Mutating a minibinder against PTS sugar transporter subunit IIA

The target was PTS sugar transporter subunit IIA from Myxococcia.

Target sequence: MRFSDLLTPARISTTLRVSSKDEALEALGHLLIQDSELSEASTVIQVLRDRESLASTGVGDEVAIPHGRLPNLTQIIAAIAIAPDGVDFDSIDRRPVRIFVAVLAPDRAPGDHLRVLARVSRLLRDARVRAELIAATSPDQVLSILLAEEAQLR

Starting binder: SDKDDDDKFMEGMIHLLRQVFEEDKQPLEDAFRKIMKRGGGKLSDEIRDKAREEYESEVKDLRKDFKEVIEEFNQ

All structures and binding effects here were computed rather than measured, so they may not hold in reality.

The first candidate carried the binder mutations F9W and D65V, and the modelled interaction hardly changed. Tryptophan kept the phenylalanine's contacts and added target V59 and S121. Valine traded a salt bridge with target R115 for packing against G111, L114 and R115. Gains and losses may have cancelled. The starting binder remained the template, the best design so far and the basis for the next comparison.

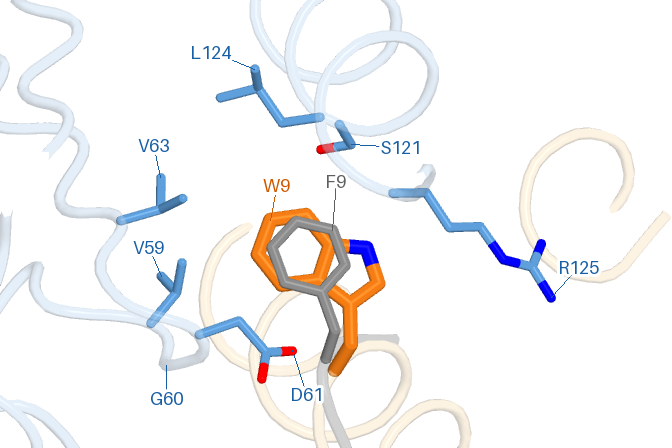
F9W near target V59, S121 and R125, with the old side chain gray, the new one orange and target residues blue. Each close-up shows one of several predicted models, with close polar atoms joined by dashes; only those that persist from model to model count as bonds in the text.

D5N with M10W also left the modelled interaction about level. Binder position 5 stayed at the fringe, near target D61. M10 had rested against target R125, whereas tryptophan found no steady partner, suggesting that this contact was dispensable.

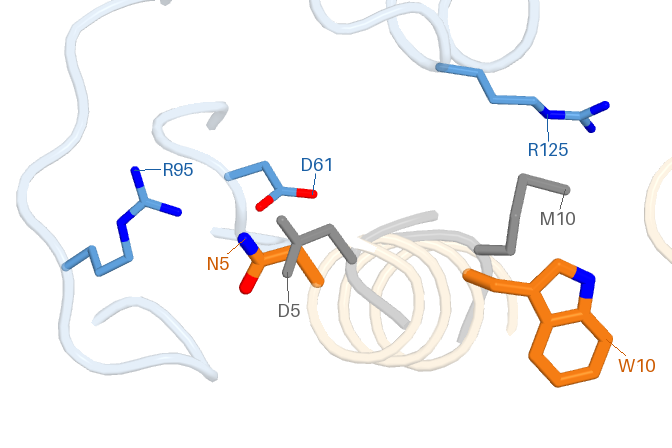
D5N and M10W with target D61, R95 and R125.

With G12A, E23S and D24S, the modelled interaction got stronger. Alanine, which favors helices more than glycine does, settled against target V59. Binder position 23 gave up a salt bridge to target R51 and a hydrogen bond to H67 for hydrogen bonds to R69, including through backbone. Position 24 lost its salt bridge to that arginine. Smaller side chains may have seated the helix better, though no mutation was tested alone. This candidate became the template.

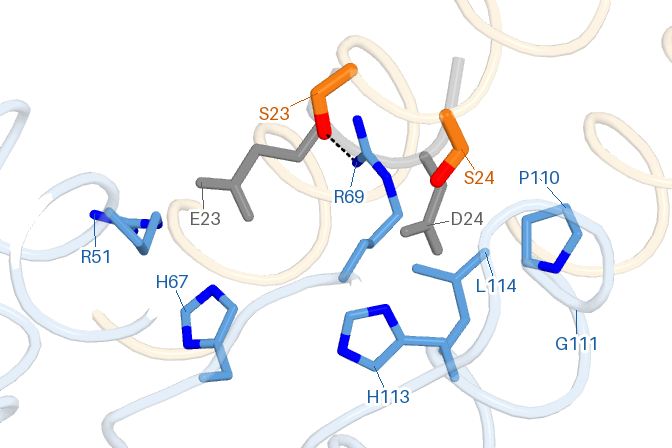
E23S and D24S with target R51, H67, R69 and P110.

F9Y, V69I and E72L made little difference to the modelled interaction. Tyrosine added a hydrogen bond to the backbone of target S121, and isoleucine kept valine's partners. Leucine lost the salt bridge from binder E72 to target R122, possibly offsetting any benefit.

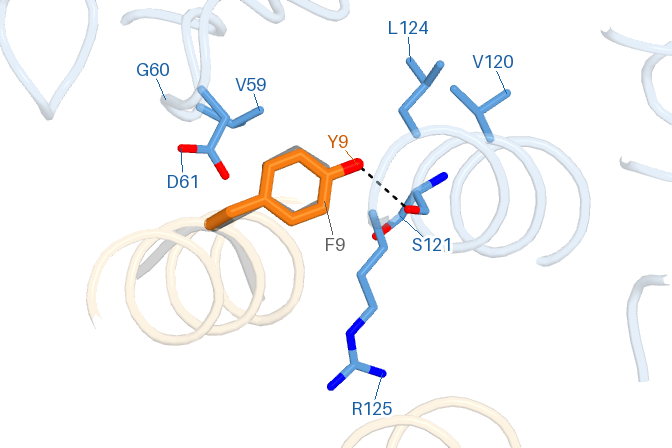
F9Y beside target V59, S121, L124 and R125.

D6T and L62M weakened the modelled interaction. Threonine removed a negative charge near target D61, which would ordinarily help, and methionine touched target P110 just as leucine had. These contacts did not explain the decline.

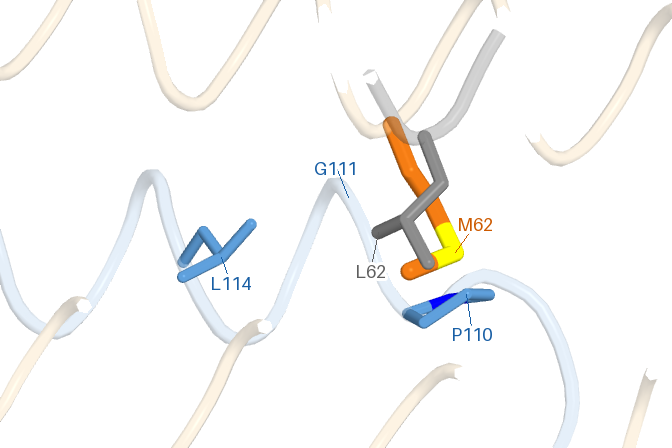
L62M with target P110, G111 and L114.

After D5V and L17W, the modelled interaction was far weaker, and the binder could not be placed reliably. In the template, L17 had nestled against target L114, L117 and A118. Tryptophan was plausibly too bulky for that space, although D5V could have contributed.

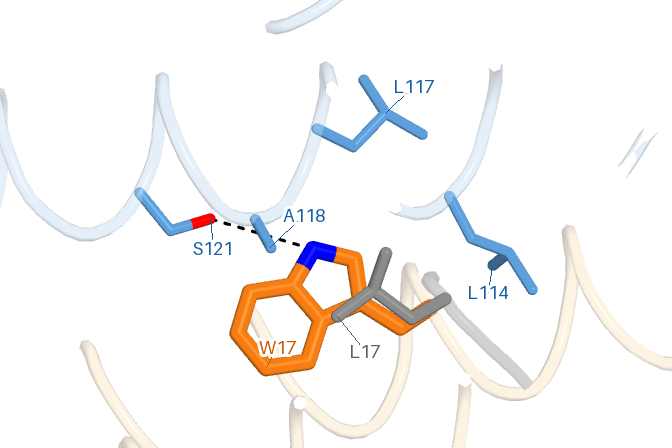
L17W with target L114, L117, A118 and S121.

Pairing Q19M with L62M gave a weaker modelled interaction. Binder Q19 had hydrogen-bonded to target R51, while methionine merely lay against R51 and A55. Losing that bond may have mattered, but L62M, still touching target P110, had now appeared in two weaker candidates and was also suspect.

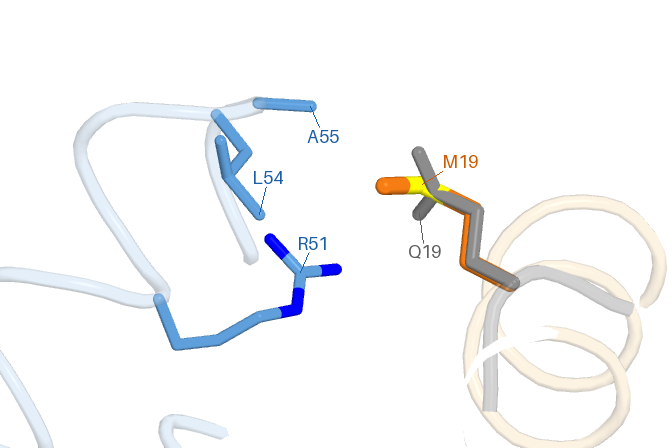
Q19M beside target R51, L54 and A55.

The modelled interaction held steady with F9Y, L17V and D65E. Tyrosine again bonded to the backbone of target S121, and glutamate preserved the salt bridge to target R115. Valine retained target L117 but no longer reached L114 or A118, so a smaller residue at binder position 17 appeared tolerable.

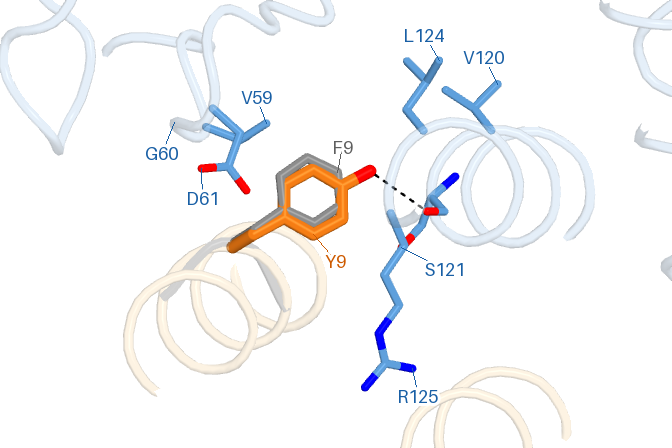
F9Y among target V59, D61, S121 and L124.

L16V, D65E and E72G produced no clear shift in the modelled interaction. Binder position 16 switched from target H67 to I65, glutamate kept the bridge to target R115, and glycine gave up the one to target R122. That second bridge looked optional.

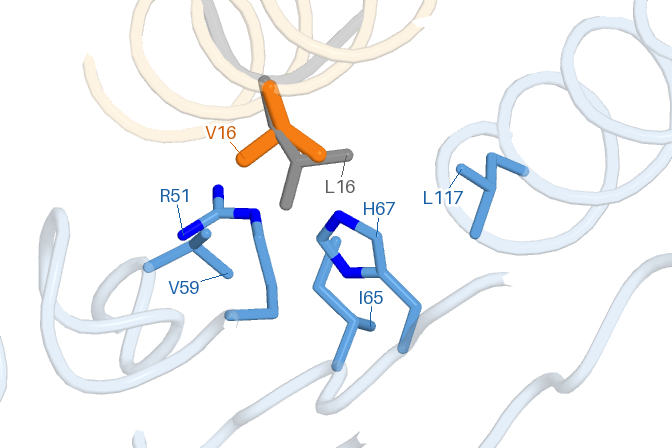
L16V with target V59, I65, H67 and L117.

For K60A with E72D, the modelled interaction was much the same. Binder position 60 had no lasting target contact before or after. The shorter aspartate only grazed target R122, another sign that the salt bridge there contributed little.

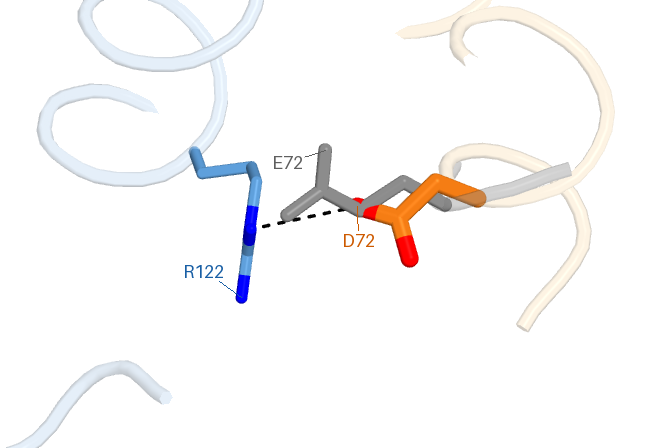
E72D and target R122.

F21E and L62A made the modelled interaction much weaker. Binder F21 had leaned on target L114, which glutamate scarcely reached, while alanine still met target P110 with a smaller side chain. Removing hydrophobic bulk and putting a charge beside this nonpolar patch probably hurt, but the two mutations could not be separated.

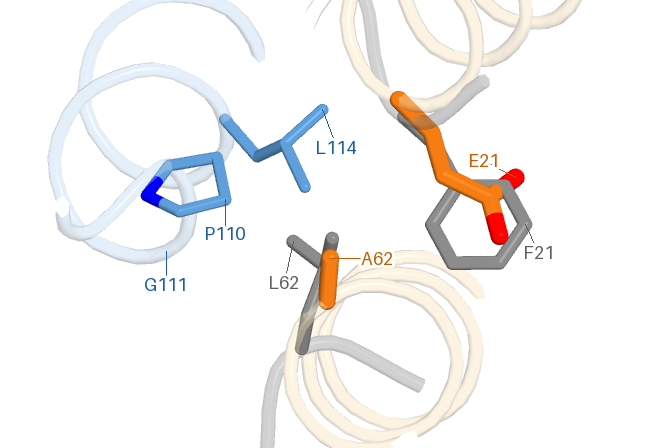
F21E and L62A with target P110, G111 and L114.

With M10E and S24E, the modelled interaction weakened. Binder E24 gained a hydrogen bond to target H113, where serine had only brushed R69 and P110, but position 10 largely lost its contact with target R125. Binder F9 and F73 also slipped off target S121 and A118, respectively. Lost packing may have outweighed the new bond.

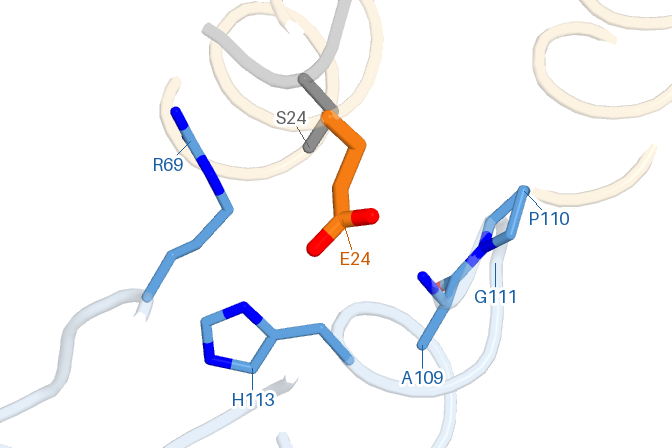
S24E near target R69, P110 and H113.

S23T plus E72D left the modelled interaction essentially unchanged. Threonine, another small hydroxyl residue, reproduced serine's hydrogen bonds to target R69. Aspartate again made only a glancing contact with target R122.

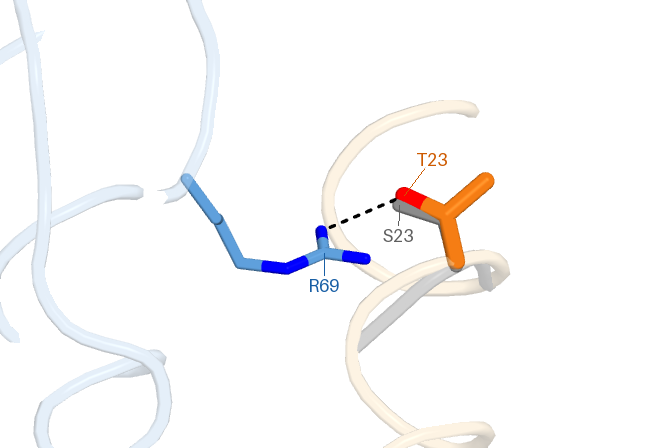
S23T and target R69.

The candidate with L28H and V69I had a weaker modelled interaction. Histidine reached target P110, where the template's leucine had no steady contact, and isoleucine kept target L114, R115 and A118. The contacts offered no clear reason for the loss.

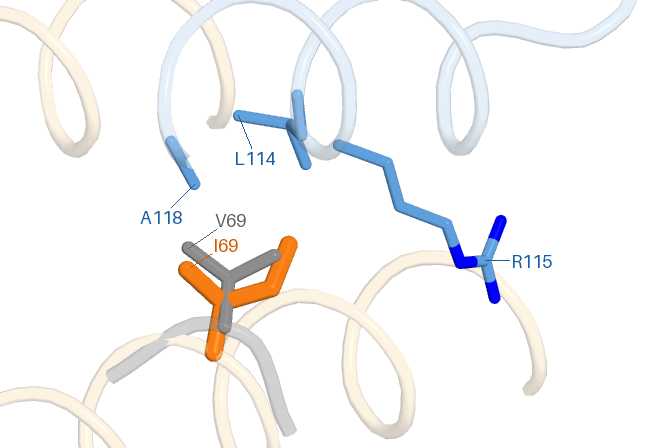
V69I against target L114, R115 and A118.

Combining L17V with A31R strengthened the modelled interaction. Valine again kept only target L117, while arginine lay along target R108, which alanine had not reached. Despite their like charges, arginines can stack through their flat guanidinium groups. Since L17V had earlier been part of a neutral candidate, A31R was a plausible contributor, but neither was isolated. Both were carried into the new template.

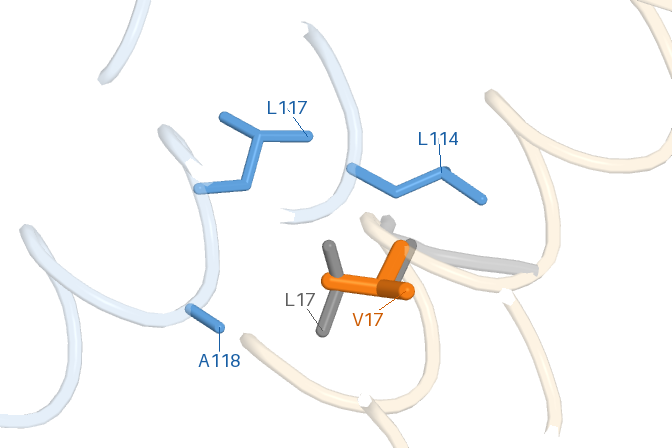
L17V with target L114, L117 and A118.

L16S, V20Y and S24L sharply weakened the modelled interaction. Serine gave up leucine's packing against target H67 and L117. Tyrosine added target H67 and R69 and a hydrogen bond to H113, and the new leucine also reached R69. However, binder Q19 and S23 lost their hydrogen bonds to target R51 and R69. The larger residues may have pushed the helix out of position.

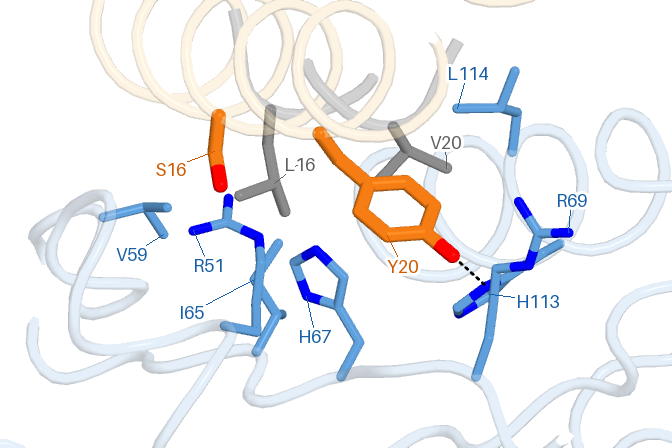
L16S and V20Y with target R51, H67, R69 and H113.

D6R and Q75S barely moved the modelled interaction. Arginine removed an acidic group near target D61 and only skimmed target R125, while binder position 75 stayed out of contact. Repulsion at this edge was apparently minor.

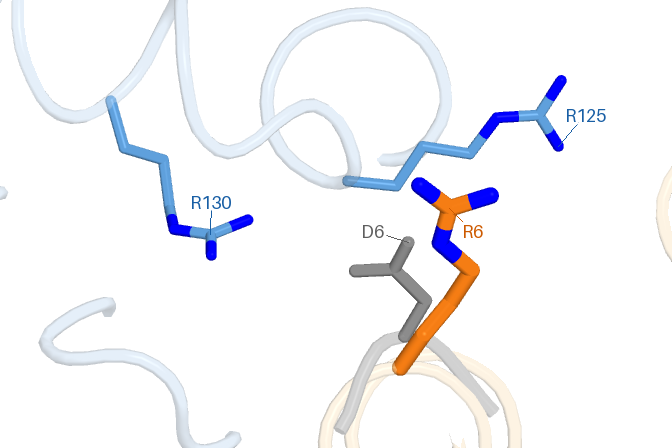
D6R near target R125 and R130.

With D6R, K25L and D65V, the modelled interaction again matched the template's fairly closely. Arginine behaved as before, and binder position 25 had no steady partner either way. Valine replaced the salt bridge to target R115 with packing against L114 and R115, suggesting that either kind of contact could serve.

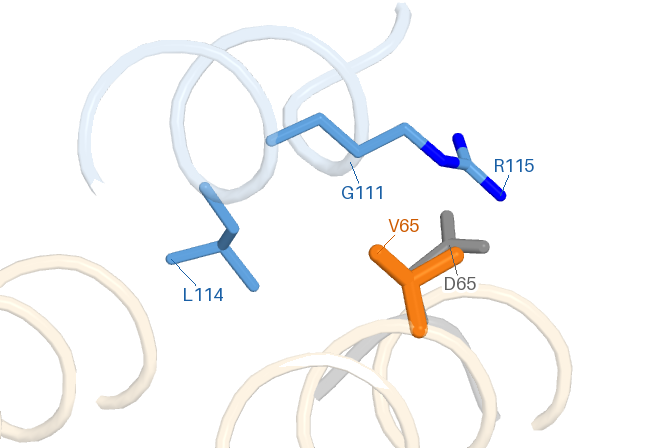
D65V with target G111, L114 and R115.

The best design overall was the template formed by adding L17V and A31R to G12A, E23S and D24S. Its modelled interaction was far stronger than the starting binder's, and its interface was predicted with confidence.

Final binder: SDKDDDDKFMEAMIHLVRQVFESSKQPLEDRFRKIMKRGGGKLSDEIRDKAREEYESEVKDLRKDFKEVIEEFNQ

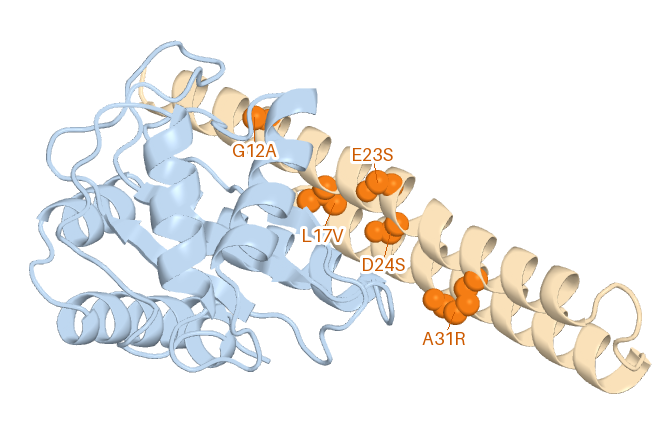
The final complex, with the target pale blue, the binder pale orange and side chains that differ from the start as orange spheres.

The predictions favored a hydrophobic face on the binder's first helix. It had an aromatic residue at position 9 against target V59, L124 and R125, alanine at 12, methionine at 13, and modest aliphatic residues at 16, 17 and 20 around target L117. Binder F21, joined by L62, F66, V69 and F73 on the second helix, covered the target from P110 to S121.

Around that face, the favored design had glutamine at 19 for target R51, a small hydroxyl residue at 23 for target R69, serine at 24 and arginine at 31 beside target R108. The salt bridges from binder positions 65 and 72 appeared replaceable.

Judging from mutations made in combination, the predictions argued most against bulky aromatics at binder positions 17 or 20 and against stripping hydrophobic bulk from 16, 21 or 62. They also disfavored candidates with a larger residue at 24 or methionine at 62.